The binder covers a largely hydrophobic surface of a HIT-like protein from Helicobacter, where helical segments and their neighbouring loops present aromatic and branched side chains alongside a few charged ones.

The target sequence is: MQRLYAPWRSPYLQGTDSQDCVFCAISKAPHLDTTNHVLHRDAHGIILMNRYPYNPGHFMVIPHQHVDSPELLSLQDWQHLQQRIYEGVQLLYDFGASGINMGFNLKDAGGAGIAAHLHGHLVPRFAKDTNFISVIGDTRVYGVDFEAIYQTLKEKAKSYFTA

The starting design, a three-helix minibinder of 75 residues, is: SYSMKELAEISIDYIPELLKILAKRNSKKSKKLKKELRKYRKQLKKLYKENDESNYDEAMRIAKEVLKVRNKIFQ

The two are predicted to dock like this:
Amino acid sequence: MQRLYAPWRSPYLQGTDSQDCVFCAISKAPHLDTTNHVLHRDAHGIILMNRYPYNPGHFMVIPHQHVDSPELLSLQDWQHLQQRIYEGVQLLYDFGASGINMGFNLKDAGGAGIAAHLHGHLVPRFAKDTNFISVIGDTRVYGVDFEAIYQTLKEKAKSYFTA
Amino acid sequence: SYSMKELAEISIDYIPELLKILAKRNSKKSKKLKKELRKYRKQLKKLYKENDESNYDEAMRIAKEVLKVRNKIFQ
Repeated sequence: MQRLYAPWRSPYLQGTDSQDCVFCAISKAPHLDTTNHVLHRDAHGIILMNRYPYNPGHFMVIPHQHVDSPELLSLQDWQHLQQRIYEGVQLLYDFGASGINMGFNLKDAGGAGIAAHLHGHLVPRFAKDTNFISVIGDTRVYGVDFEAIYQTLKEKAKSYFTA
Repeated sequence: SYSMKELAEISIDYIPELLKILAKRNSKKSKKLKKELRKYRKQLKKLYKENDESNYDEAMRIAKEVLKVRNKIFQ
């Protein structure tokens, strides 16, 4: 019996375990940060616009490390994510948010969209925005220019994520 | 499924939230947008008080102008 532990399995899986992860791909490609809508990059992680946002300005704080839960990070890396989340709150209030939902959905059972790679959400909320948009029509994201929002947040991010 | 009165009321109540965002800014763009919003709110309040369902299309037209201002605020 010789089919299973073939060389292709072991070297490939060890060297490329994260290759099917979109966050790992973005993490490894800093030259594509503008195309991928990265707001900030440092040694610990990236801050990334959500391409399918429920509210304009939704972004994610993502460690470089491919782990699915916070206890698999060093305490320092976890604390760095919390610092970025704190700074992200300040950015979103400057952007015009009336309130913010923030947090992590851990693994599939916790409702994570990409369960294999930990990511924290910051979701800006705007008072009465949902009711007004529903009065106009049945659309969750209506008339908002994603690229314009990205450029606005990217410029503002320079003032918030440098510390 | 919304009446003209409901459309106008929801739009009237929304405009102050946009004005609060713009109040934090001091640009030619923000001043122009505030002026437009105050004009639209006045127009919507008139339609609301008249409470004539035949004005639904006019109320919707103004509400769509408010939406255009909302989108410009985030650019």

At the start, the target's F132 lies against binder residues S11 and Y14 of helix 1 and V66 and L67 of helix 3. The target's V135 meets the binder's Y2, L7 and I10, while its D129 accepts a hydrogen bond from Y14 and forms a salt bridge with R70. Each trial adds mutations to the template, meaning the best binder design so far, and is judged against it. All the effects described are assessed at the interface of computed structures, not measured.

Trial 1, S11A+L67Y+R70W, is predicted to impair binding severely. It alters two neighbours of the target's F132, removing a hydroxyl at 11 and adding a ring at 67, and gives up the salt bridge to D129. The mutant cannot be placed reliably on the target, so its new contacts are unknown.

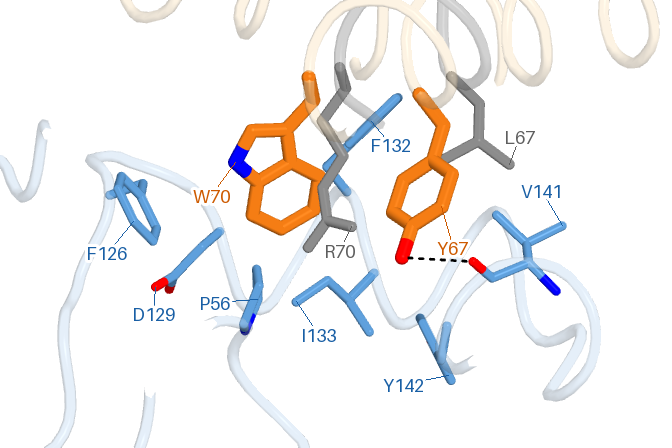
R70W and L67Y near target F126, D129 and F132, with old side chains gray, new ones orange and target residues blue. Here and below, any dashes link polar atoms that lie close in one sampled model; the text counts only contacts that most of the models share.

In trial 2, N55K+L67Y+R70W comes out far behind in the prediction. The same aromatic pair now accompanies a lysine in a binder loop, at a position that had no lasting contact with the target. The binding mode is again uncertain, and the cost cannot be divided among the mutations.

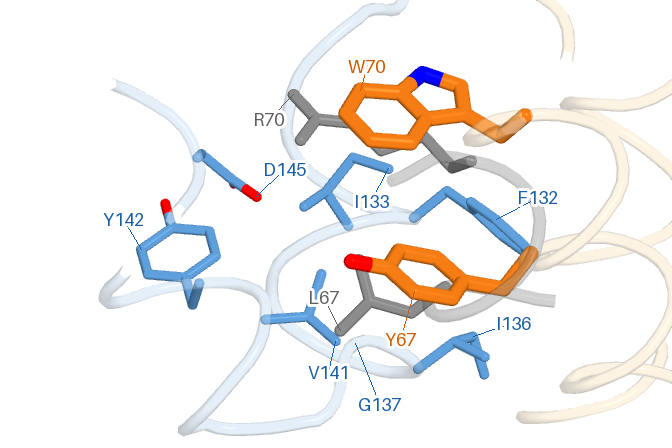
L67Y and R70W beside target F132, I133, I136 and V141.

Trial 3 combines S11A+N71L and is predicted to be very damaging. In the template, S11 touches the target's F132, and N71, late in helix 3, rests on its G143. Both polar side chains become nonpolar, but no dependable arrangement emerges to show what they would meet.

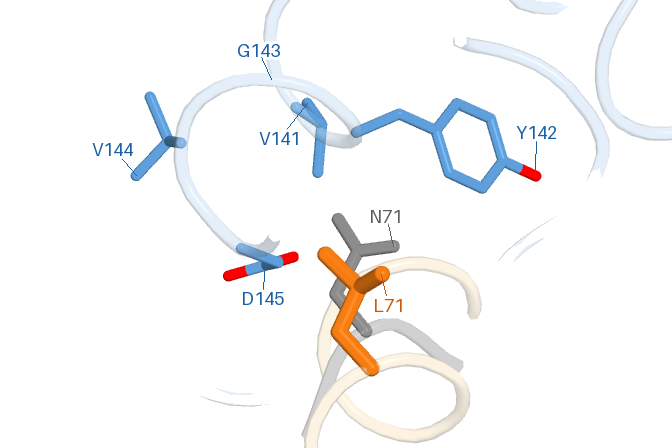
N71L and the target segment from V141 to D145.

With L67Y+R70W+N71L, trial 4 falls far behind in the prediction. Three larger or more hydrophobic side chains occupy a short stretch of helix 3 that had faced the target's F132, D129 and G143. Crowding is conceivable, although the complex is too uncertain to demonstrate it.

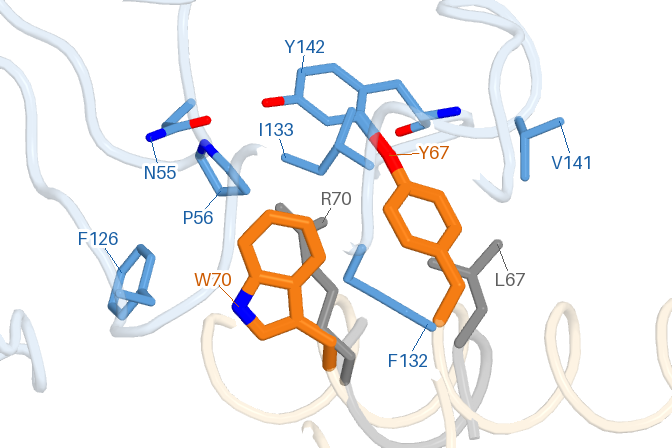
R70W and L67Y among target P56, F126, F132 and V141.

Trial 5, L7V+L67Y+R70W, is predicted to improve binding greatly and becomes the template. Where L67 touched only the target's F132, Y67 also reaches I136, V141 and V144 and hydrogen-bonds to the backbone of target Y54. W70 exchanges the salt bridge for broad packing against target N55, P56, F126, D129, F132 and I133, a mostly nonpolar site that plausibly suits an indole ring. Elsewhere, binder Y2, N71 and F74 gain packing with target S134, I149 and G96 respectively, while Y14 loses its hydrogen bond to D129.

V7, in helix 1, contacts the target's V135 just as leucine did. Since the aromatic pair fared poorly with other partners in trials 1, 2 and 4, the smaller valine may let the helices settle so that both rings fit. This remains an inference, because neither L7V nor the pair is tested alone.

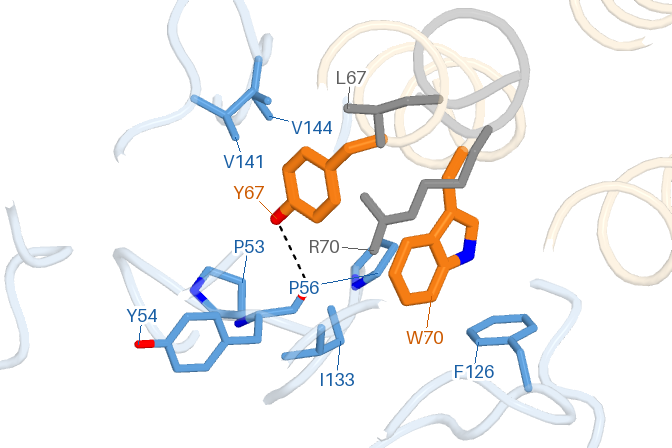
R70W and L67Y with target Y54, P56, F126, I133 and V141.

For trial 6, S11A+K49E+N71L is predicted to impair binding, clearly though not drastically. A11 only grazes the target's F132, and position 49, in helix 2, stays out of the interface. L71 keeps the asparagine's contact with target I149 but trades V144 for P56 and F146, while W70 parts from target N55. Looser packing at 11 and 70 may contribute to the decline.

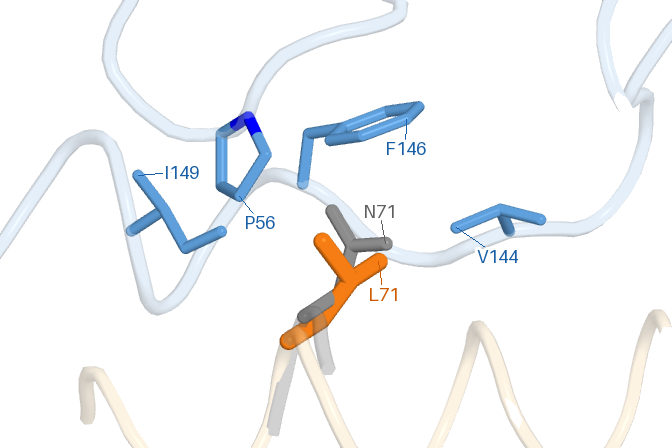
N71L next to target P56, V144, F146 and I149.

Trial 7 introduces Y2L+Y14M+F74I, which is predicted to be highly damaging. In the template, Y2 hydrogen-bonds to target S134, Y14 lies across K128, D129 and F132, and F74 covers target P56, F95, G96 and F126. The replacements are hydrophobic but lack flat rings, which suggests that shape matters, although their own contacts cannot be modelled with confidence.

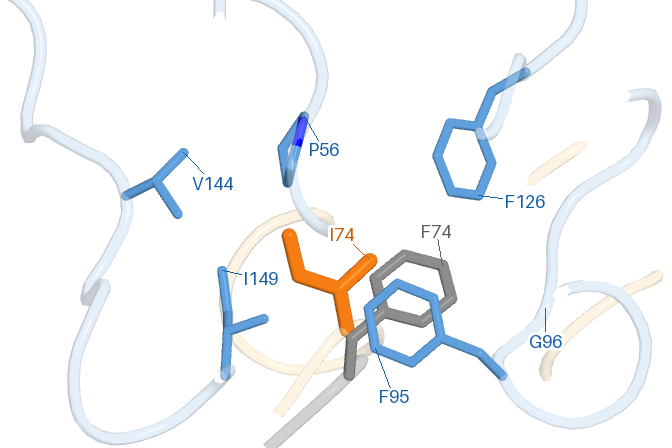
F74I near target P56, F95, G96 and F126.

S11A+R61K, in trial 8, comes out far behind in the prediction. Both mutations are conservative: one trims a serine touching the target's F132, and the other retains a positive charge at a helix 3 position with no stable target partner. The binder nevertheless loses its well-defined placement, and the contacts do not explain so large an effect.

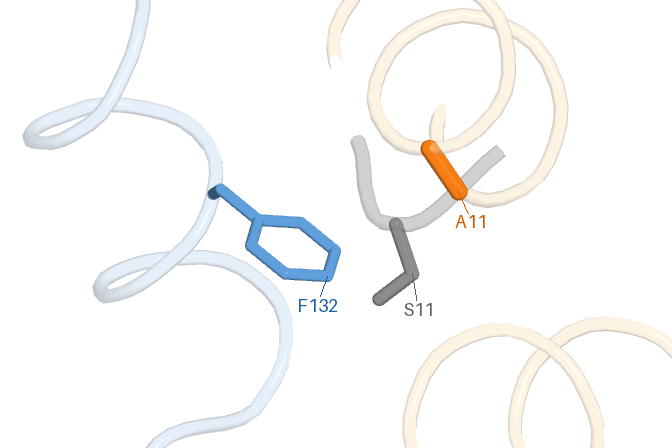
S11A beside target F132.

In trial 9, S3T+N71L is predicted to impair binding strongly. Position 3, in the binder's opening loop, makes no consistent contact before or after. L71 meets the target's P56, V141 and D145 instead of V144 and I149. Meanwhile S11 leaves F132, and Y67 loses both its packing with V144 and its hydrogen bond to target Y54. The disturbance of Y67 may be part of the cost.

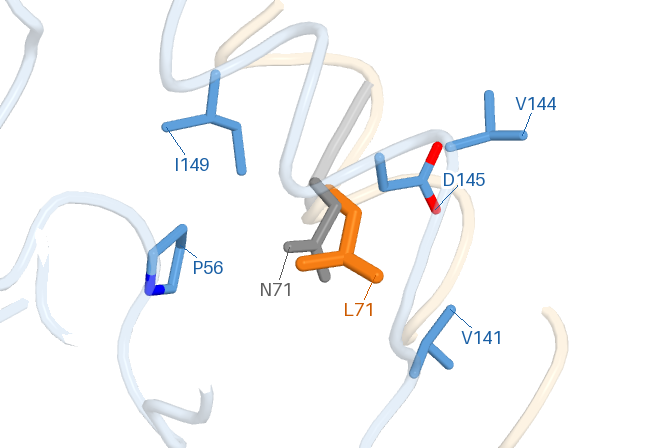
N71L with target P56, V141, V144, D145 and I149.

Trial 10, D13E+K64P+Y67R, is predicted to be severely damaging. D13, in helix 1, only brushed the target's K128, whereas K64 rested on V141 and Y67 sat among hydrophobic side chains. Proline tends to distort a helix, and arginine would bring charge into that nonpolar site. Either could be responsible, but there is no trustworthy complex to inspect.

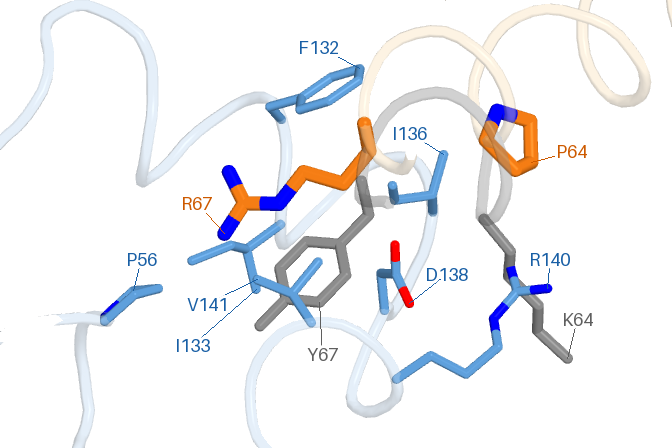
Y67R and K64P near target F132, I136 and V141.

The mutations of trial 11, Y2R+K68R+F74Y, leave the design far behind in the prediction. R2 preserves the tyrosine's contacts and adds a hydrogen bond to the backbone of target S134. R68, in helix 3, shifts to V144, giving up the lysine's contact with V141 and its bond to the Y142 backbone. Y74 retains F95, G96 and F126 but loses target P56. N71 picks up D145, while S11 separates from F132 and W70 from target N55. The scattered losses apparently outweigh the gains.

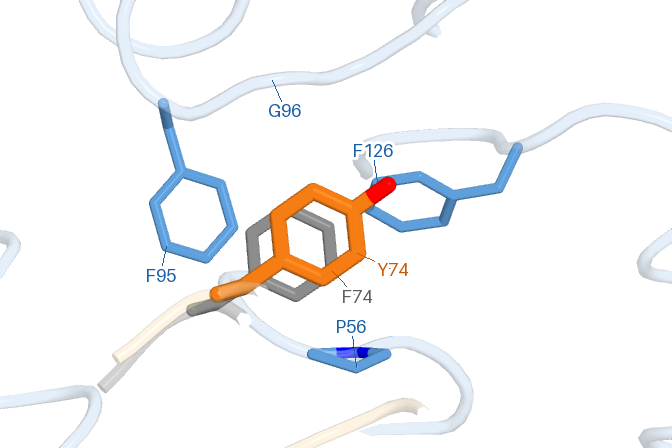
F74Y among target P56, F95, G96 and F126.

Trial 12 makes K64A+Y67I+K68L and is predicted to impair binding greatly. All three original residues of helix 3 touched the target's V141, and Y67 and K68 also bonded to its backbone. Aliphatic side chains cannot form such bonds, so hydrophobicity alone may be insufficient here, though the mutant's position on the target is unresolved.

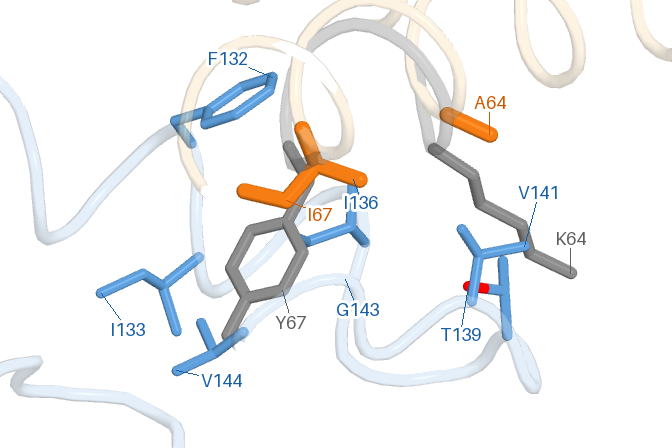
Y67I and K64A alongside target F132, I136, V141 and V144.

In trial 13, S11A+W70R is predicted to be very damaging. Alongside the change next to the target's F132, it restores the original arginine and removes the indole that spanned target P56, F126 and I133. The model is too uncertain to show whether the D129 salt bridge returns. Losing the ring is a plausible cause, but every design containing S11A has also fallen behind.

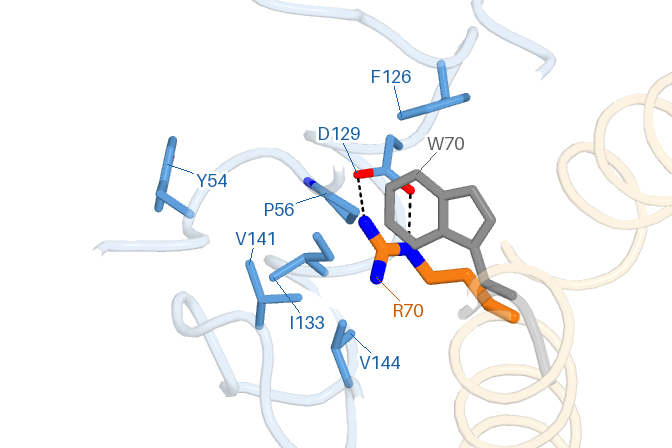
W70R with target P56, F126, D129 and I133.

Trial 14, P16G+N71L, comes out far ahead in the prediction and becomes the template. Position 16, in helix 1, has no persistent target contact as either proline or glycine. L71 moves from the target's V144 and I149 to its P56, V141 and D145. Y67 loses V144 but keeps its bond to target Y54, adds another to the V141 backbone and leans on R140. Binder Q75 gains a hydrogen bond to D145, and S11 leaves F132.

L71 had the same partners in trial 9, with the opposite outcome, so its packing alone cannot explain the gain. Removing a proline may relax helix 1 and let the binder accommodate leucine without dislodging Y67, but P16G is not tested separately.

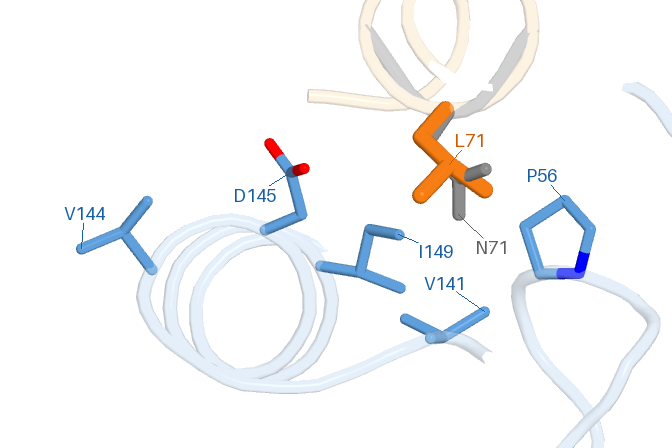
N71L amid target P56, V141, V144, D145 and I149.

For trial 15, Y2Q+Y67W is predicted to impair binding sharply. Glutamine removes the ring that lay against the target's S134 and V135. Tryptophan is bulkier than Y67 and lacks its hydroxyl, so it may be unable to reproduce the backbone bonds to target Y54 and V141. With no reliable binding mode, neither explanation can be checked.

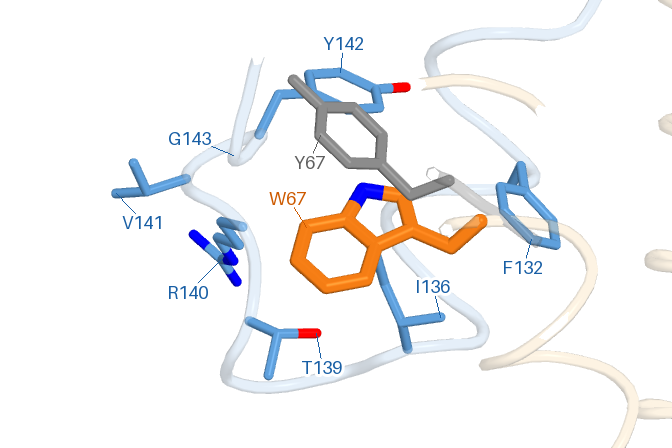
Y67W near target F132, I136, R140 and V141.

Trial 16, Y14K+L71D, is predicted to be highly damaging. Lysine replaces a ring lying against the target's K128, and aspartate replaces a leucine touching its P56, V141 and D145. Each mutation could sacrifice packing while bringing like charges together, though the new side chains cannot be located with confidence.

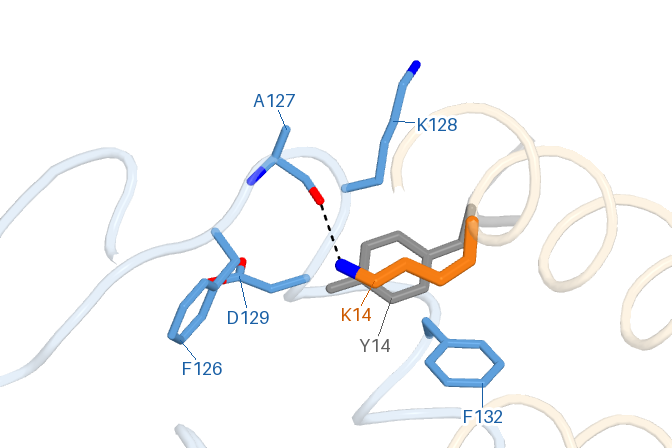
Y14K beside target K128, D129 and F132.

The best design overall is that of trial 14, which carries L7V+P16G+L67Y+R70W+N71L. Its interface is modelled with confidence, and it comes out far ahead of the starting design in the prediction.

Its sequence is: SYSMKEVAEISIDYIGELLKILAKRNSKKSKKLKKELRKYRKQLKKLYKENDESNYDEAMRIAKEVYKVWLKIFQ

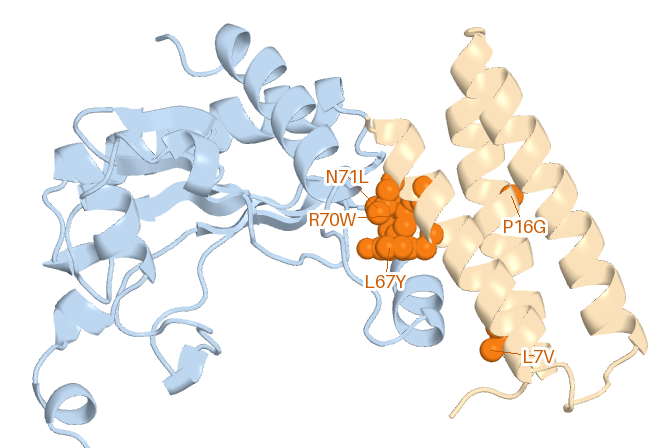
The final complex, with the target pale blue, the binder pale orange and side chains that differ from the start as orange spheres.

Against this target, the predictions favor an aromatic face on binder helix 3: a tyrosine at 67 that packs against the target's F132 and I136 while bonding to its backbone, a tryptophan at 70 among target P56, F126 and I133, and a phenylalanine at 74 against F95. Context matters, since Y67 and W70 come out ahead only with V7, and leucine at 71 only with G16. Nearer the binder's N-terminus, the favored design keeps tyrosines at 2 and 14 and covers target V135 with the aliphatic V7 and I10. Polar residues complete the interface, with binder E17 and K72 forming salt bridges to target K128 and D145 respectively, and Q75 hydrogen-bonding to D145 and T152.

The predictions disfavor designs that replace the rings at 2, 14, 67, 70 or 74, even when the substitute at 67 or 74 is aromatic. They also disfavor charge at 14, 67 or 71, proline within helix 3, and alanine at 11. Because these mutations were all made in combination, each is a change to be wary of rather than an isolated cause of weaker predicted binding.